The target was a DUF2769 domain-containing protein.

Target sequence: MVKFEEIVEKIDRLSGKERAKELEKVAKDCVCPHCPSYNECADKKVEYAFCINGKSESCIDTELGCLCPTCPLAQEYQIGVMYNFYCIRGSEKEQKSDN

Starting minibinder: SELERFLDSLVRSFERHVRDDEYMESLLRLREAVNALKREAKLRSLEEIERIAERFAEKIISIPKRYRNEELVRVAKAVRRLLLKEVRRAHSQ

A model of the two together, with the target as the first chain:
């Protein structure tokens, strides 16, 4: 069982090739590119894993539907139920701290 | 088959939640279906598991259309794409 906070801390401690490898693993399981709210702008900027990385810099601004409740990665982290629309509203950590 | 009966039960639960405007519960039923299909993809031919996945997808897209829930229609269509991709990936592993 992997807690979301542990994954975030692990990634934050990594650098170089090790960090890139861990982020690649996240990218493989991340469903954000399939989400109705995702768009070509976000794809060109290679934005994903908004639950960890926080909201889209400038590409995603409309809530057209959210896949996070169905996302295998969110399920593994045990997130995506209390909070969602990370691409617009901020990361899990940010949304938790705002409450 | 046992898989198909399980998926049919998830479709019935999904429809109940859609009817009752229970968005999160609806999506959790879809999560269960994706997990089940990914597990079964390792045990069946690609043709068979894709056929089962497509049939499931048709049902979960048609239901929110009947209830005129456009957001859930968009989500269900996205789930179809996710499901087919994940089933193919799981089968090849």
């Amino acid at each position: 069982m992997v807690k979301f906070e542990e994954i975030v801390e692990k990634i934050d401690r990594l650098s170089g090739k090790e960090r890139a490898k861990e982020l690649e693993k996240v990218a493989k399981d991340c469903v954000c590119p399939h989400c109705p709210s995702y768009n070509e702008c976000a794809d060109k900027k290679v934005e994903y894993a908004f639950c960890i990385n926080g909201k889209s810099e400038s590409c995603i601004d409309t809530e057209l539907g959210c896949l996070c409740p169905t996302c295998p990665l969110a399920q593994e982290y045990q997130i995506g139920v209390m909070y969602n629309f990370y691409c617009i509203r901020g990361s899990e950590k940010e949304q938790k701290s705002d409450n | 088959s046992e898989l198909e009966r399980f998926l049919d039960s998830l479709v019935r639960s999904f429809e109940r939640h859609v009817r009752d405007d229970e968005y999160m519960e609806s999506l959790l039923r879809l999560r269960e279906a994706v997990n089940a299909l990914k597990r079964e993809a390792k045990l069946r031919s690609l043709e068979e598991i894709e056929r089962i996945a497509e049939r499931f997808a048709e049902k979960i897209i048609s239901i929110p259309k009947r209830y005129r829930n456009e957001e859930l229609v968009r989500v269900a269509k996205a789930v179809r794409r996710l499901l087919l991709k994940e089933v193919r990936r799981a089968h090849s592993q």

All structures and binding outcomes described here were predicted by computation, and none was measured.

## Mutant 1: position 74

Arg74→Tyr, in the binder's helix 4, scored far below the starting design. The arginine had rested against target Pro36 and Leu64 and hydrogen-bonded to the Leu64 backbone. The mutant could not be placed reliably, perhaps because a rigid ring cannot follow arginine's flexible path to that backbone.

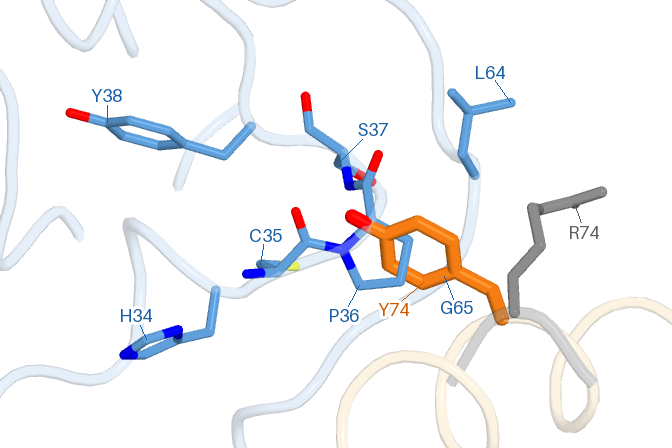
Arg74→Tyr overlaid on the earlier pose, with the old side chain gray, the new one orange and target residues, including Pro36 and Leu64, blue. Here and below, any dashes link polar atoms that lie close in one sampled model; the text goes by what most predictions agree on, which may be fewer bonds.

## Mutant 2: positions 27 and 31

Leu27→Ser/Arg31→Lys was predicted to impair binding severely. On binder helix 2, Leu27 had lain against target Pro69, and Arg31 against target Gln75. No convincing complex remained. Serine offers a proline ring little nonpolar surface, and lysine lacks arginine's flat guanidinium group, so either change could have contributed.

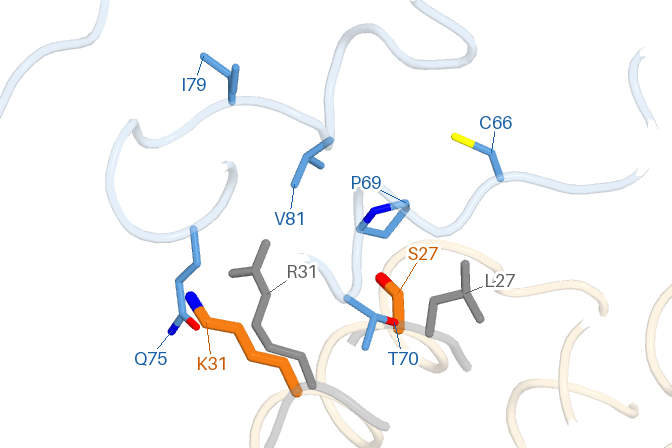
Leu27→Ser/Arg31→Lys superimposed on the earlier pose, near target Pro69, Thr70 and Gln75.

## Mutant 3: positions 38 and 74

Lys38→Glu/Arg74→Tyr scored far below the start, and its placement was uncertain. Binder Lys38 had only grazed target Pro72. The tyrosine had already been very costly alone, and reversing the charge at position 38 did not rescue it.

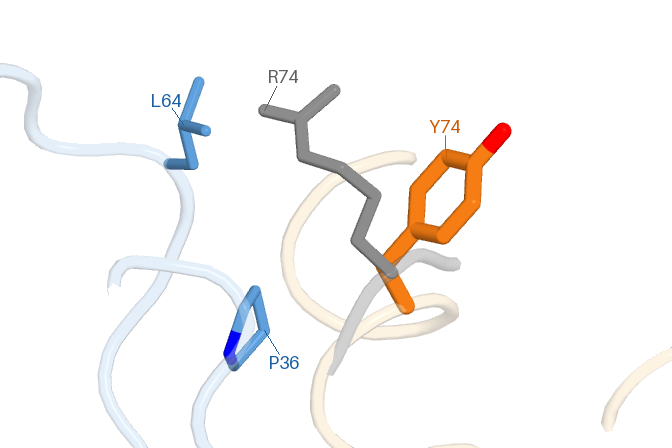
Arg74→Tyr laid over the earlier pose, beside target Pro36 and Leu64.

## Mutant 4: position 85

Lys85→His was predicted to improve binding, and this mutant became the incumbent. The lysine, on binder helix 4, had scarcely reached target His34, whereas the histidine settled against it. A compact ring probably offered the target's imidazole a better surface than a mobile, charged chain had.

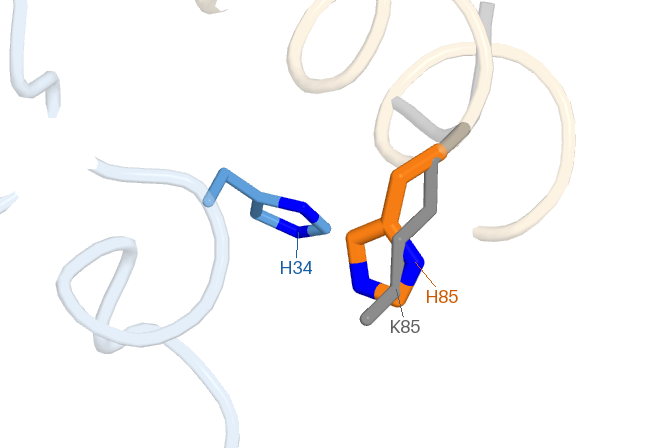
Lys85→His beside target His34.

## Mutant 5: position 79

Val79→Ser scored about level with the incumbent and was not kept. The helix 4 valine had brushed target Leu67 and Thr70, and serine retained only the faint Leu67 contact. So marginal a position apparently had little hydrophobic packing to lose.

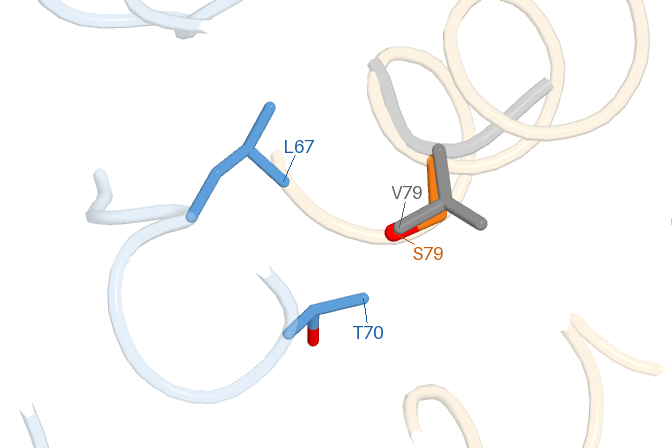
Val79→Ser with target Leu67 and Thr70.

## Mutant 6: position 31

On its own, Arg31→Lys scored far below the incumbent. In that design, binder Arg31 had hydrogen-bonded to the backbone of target Pro69 and leaned on Thr70 and Gln75. Lysine preserved the charge yet yielded no dependable binding mode, suggesting that positive charge alone was insufficient here.

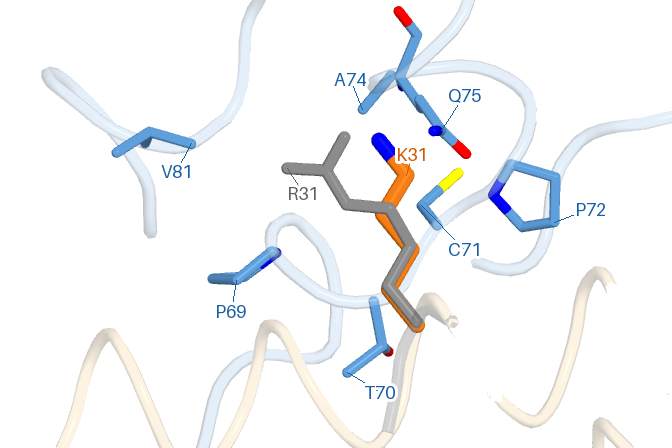
Arg31→Lys overlaid on the earlier pose, among target Pro69, Thr70 and Gln75.

## Mutant 7: position 27

Leu27→His left predicted binding essentially unchanged, so the incumbent stood. Histidine met target Pro69 just as leucine had. This helix 2 position seemed to accept either an aliphatic chain or a polar ring as cover for the proline.

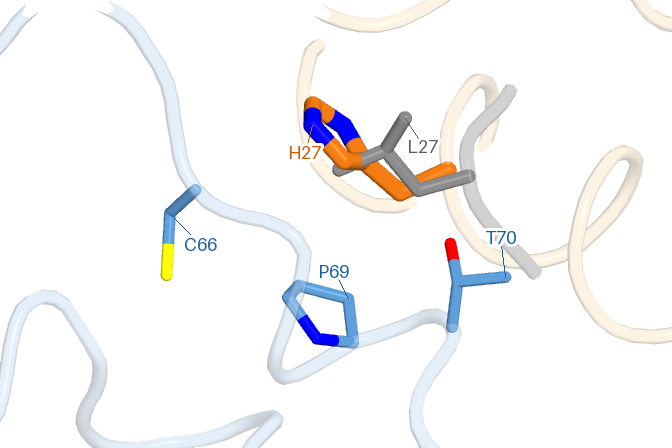
Leu27→His near target Cys66, Pro69 and Thr70.

## Mutant 8: position 35

Asn35→Phe was predicted to impair binding greatly. The asparagine, on binder helix 2, had formed a hydrogen bond with target Gln75. Phenylalanine cannot make that bond and is much bulkier, either of which might explain why no trustworthy complex emerged.

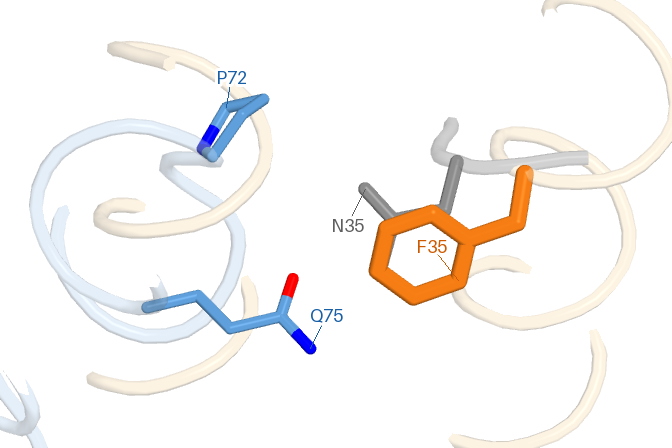
Asn35→Phe superimposed on the earlier pose, beside target Pro72 and Gln75.

## Mutant 9: positions 31 and 86

Arg31→Pro/Glu86→Asp scored below the incumbent. Binder Pro31 still touched target Thr70 and Gln75 but lacked the hydrogen bond to Pro69, while position 86 lost its slight contact with target Val31.

The interface also shifted elsewhere. Binder Tyr23 gained a hydrogen bond to the target's Cys66 backbone, and binder Leu28 and Leu82 met target Pro69 and His34, respectively. However, the binder lost its Asn35 hydrogen bond, His85 packing and Arg89 salt bridge. Proline may have distorted helix 2, although the mutations were not separated. The contacts did not explain why this pair cost less than Arg31→Lys.

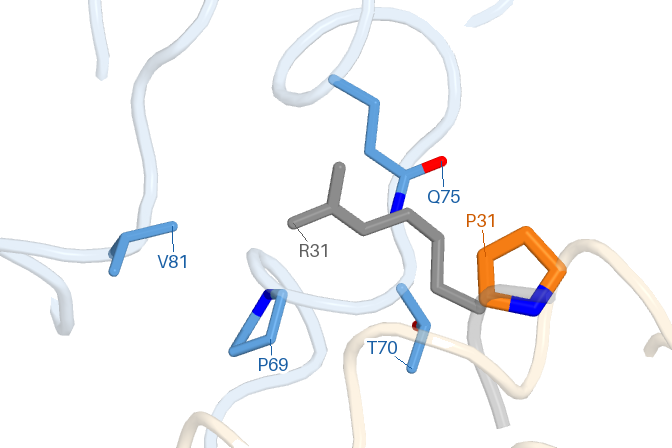
Arg31→Pro with target Pro69, Thr70, Gln75 and Val81.

## Mutant 10: positions 23 and 89

Tyr23→Leu/Arg89→Asp scored far below the incumbent and gave no credible docking arrangement. Binder Tyr23 had only skimmed target Cys66, but Arg89 had formed a salt bridge with target Asp29. Setting one carboxylate opposite another seemed the likelier cause, though neither mutation was tried alone.

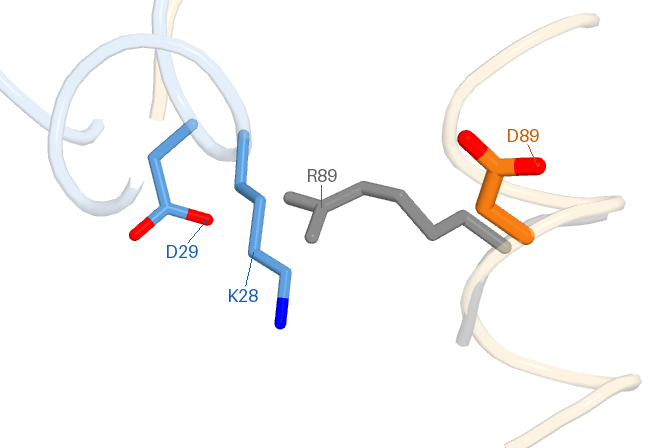
Arg89→Asp laid over the earlier pose, near target Lys28 and Asp29.

## Mutant 11: position 86

Glu86→Lys was predicted to impair binding. The glutamate, on binder helix 4, had made only glancing contact with target Val31, yet the mutant's placement became uncertain. That contact hardly explained the result; the charge reversal may have disturbed interactions within the binder.

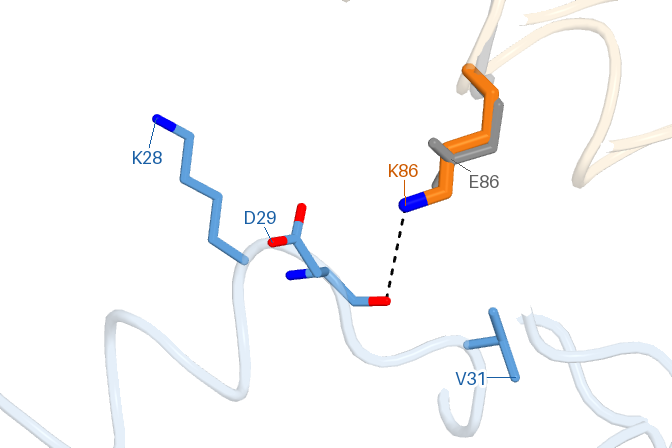
Glu86→Lys with target Lys28, Asp29 and Val31.

## Mutant 12: position 71

With Glu71→Leu, the design scored far below the incumbent. Glu71, on binder helix 4, had sat against target Gly65, and the mutant had no well-defined position on the target. Glycine leaves its polar backbone accessible, which may have suited glutamate better than a branched hydrocarbon.

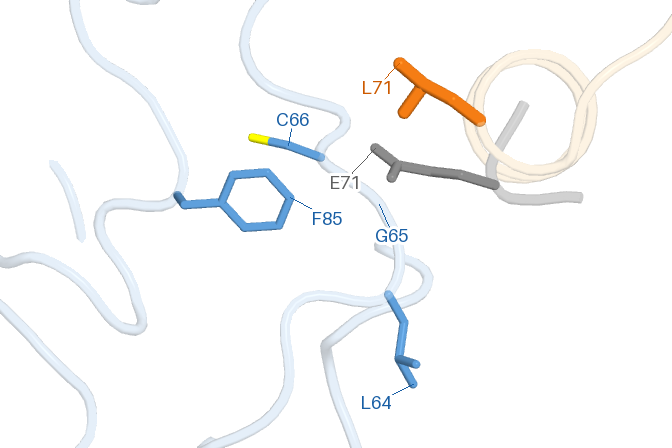
Glu71→Leu overlaid on the earlier pose, near target Leu64, Gly65 and Cys66.

## Mutant 13: positions 21 and 75

Asp21→Arg/Val75→Ile scored above the incumbent and replaced it, carrying His85 along. Binder residue 21, in a loop, had no persistent target contact before or after. On helix 4, isoleucine lay against target Gly65 as valine had. Its extra carbon may have tightened the fit, but the loop's charge reversal could also have contributed.

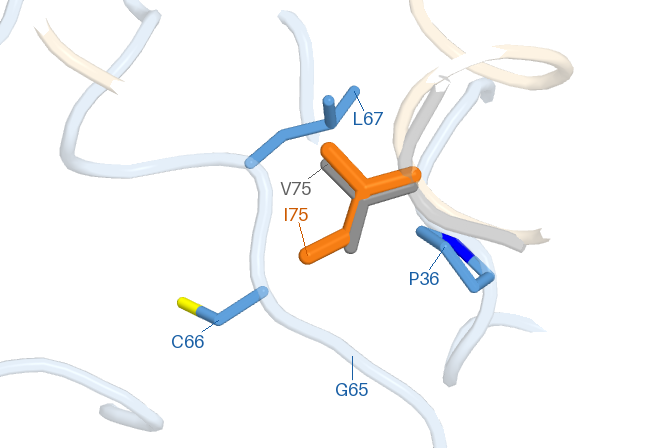
Val75→Ile with target Pro36, Gly65, Cys66 and Leu67.

## Mutant 14: positions 32 and 73

Glu32→Asp/Val73→Ile was predicted to improve binding further, and both mutations passed into the new incumbent. Neither binder position, on helices 2 and 4 respectively, engaged the target consistently in either design, so contacts did not explain the gain. An adjustment of the binder's own fold was one possibility.

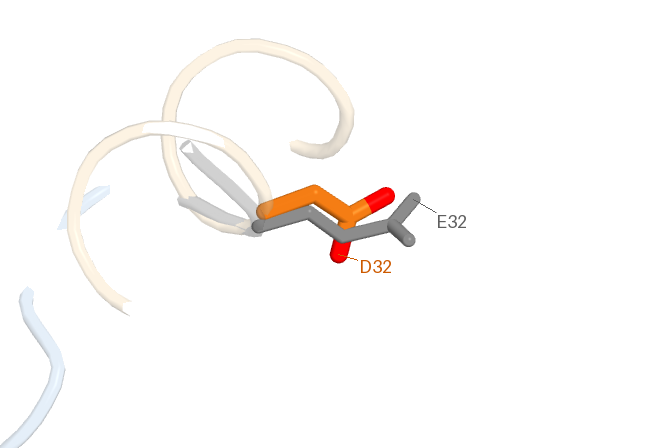
Glu32→Asp, with no target residue near enough to be drawn.

## Mutant 15: positions 74 and 78

Arg74→Met/Ala78→Phe scored far below the incumbent, with no reliable complex. Methionine could not reproduce the arginine's hydrogen bond to the target's Leu64 backbone. Binder Ala78 had nestled against target Pro36 and Leu67, where a phenyl ring probably lacked room. Either change could have caused the loss.

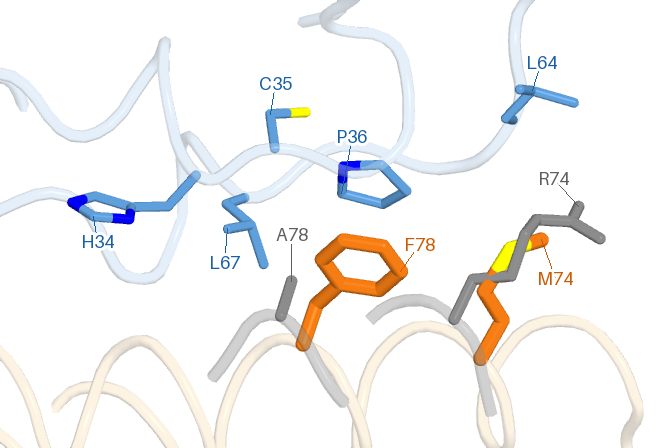
Arg74→Met/Ala78→Phe near target Pro36, Leu64 and Leu67.

## Mutant 16: positions 31 and 71

Arg31→Lys/Glu71→Asp was predicted to impair binding sharply. Binder Arg31 had rested on target Thr70 and Gln75, and Glu71 on target Gly65. Although both charges were conserved, the mutant could not be positioned with confidence. Lysine alone had been very damaging earlier, so the aspartate's effect remained unknown.

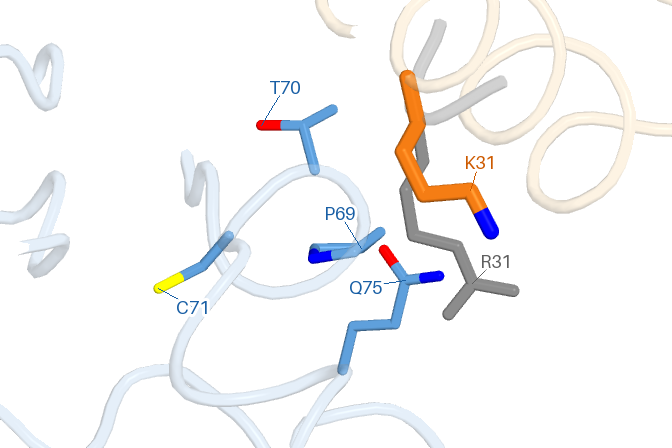
Arg31→Lys with target Pro69, Thr70, Cys71 and Gln75.

## The final design

Mutant 14 was the best overall, carrying Asp21→Arg/Glu32→Asp/Val73→Ile/Val75→Ile/Lys85→His. It scored far above the starting design, and its interface was predicted with confidence.

Final sequence: SELERFLDSLVRSFERHVRDREYMESLLRLRDAVNALKREAKLRSLEEIERIAERFAEKIISIPKRYRNEELIRIAKAVRRLLLHEVRRAHSQ

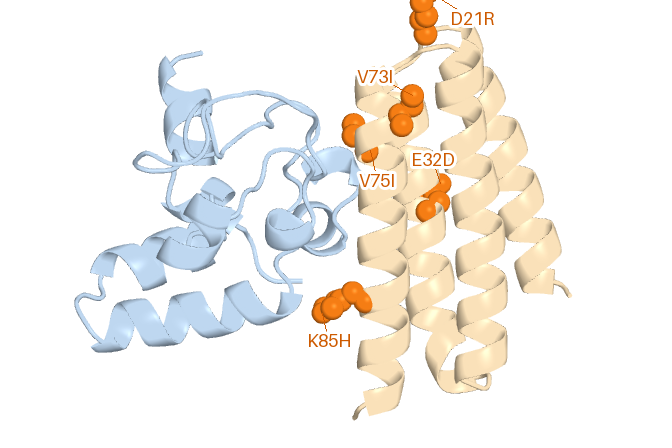
The whole final complex, with the target pale blue, the binder pale orange and side chains that differ from the start as orange spheres.

## What the predictions favored

Binder helices 2 and 4 carried the modelled interface. On helix 2, the predictions favored arginine at 31 against target Thr70 and Gln75, and a small hydrogen-bonding asparagine at 35 for target Gln75. Either leucine or histidine at 27 could cover target Pro69. Binder Met24 and Val34 added nonpolar contacts with target Pro69 and Pro72, respectively, but were never varied.

On helix 4, the preferred arrangement had binder Arg74 bonding to the target's Leu64 backbone, binder Glu71 and Ile75 against target Gly65, and a small Ala78 beside target Pro36 and Leu67. Farther along, binder His85 presented a ring to target His34, the only gain traced to a single mutation, and binder Arg89 paired with target Asp29. The evidence for positions 75, 78 and 89 came only from double mutants. Binder Arg81 and Leu82, which met the target's His34 backbone and Val31, went untested.

The predictions argued against aromatic replacements for the hydrogen-bonding residues at 35 and 74, lysine at 31 or 86, and leucine at 71. Less certainly, they disfavored proline at 31, bulk at 78 and an acid at 89. They favored keeping the existing hydrogen bonds and salt bridge while refining the design around them.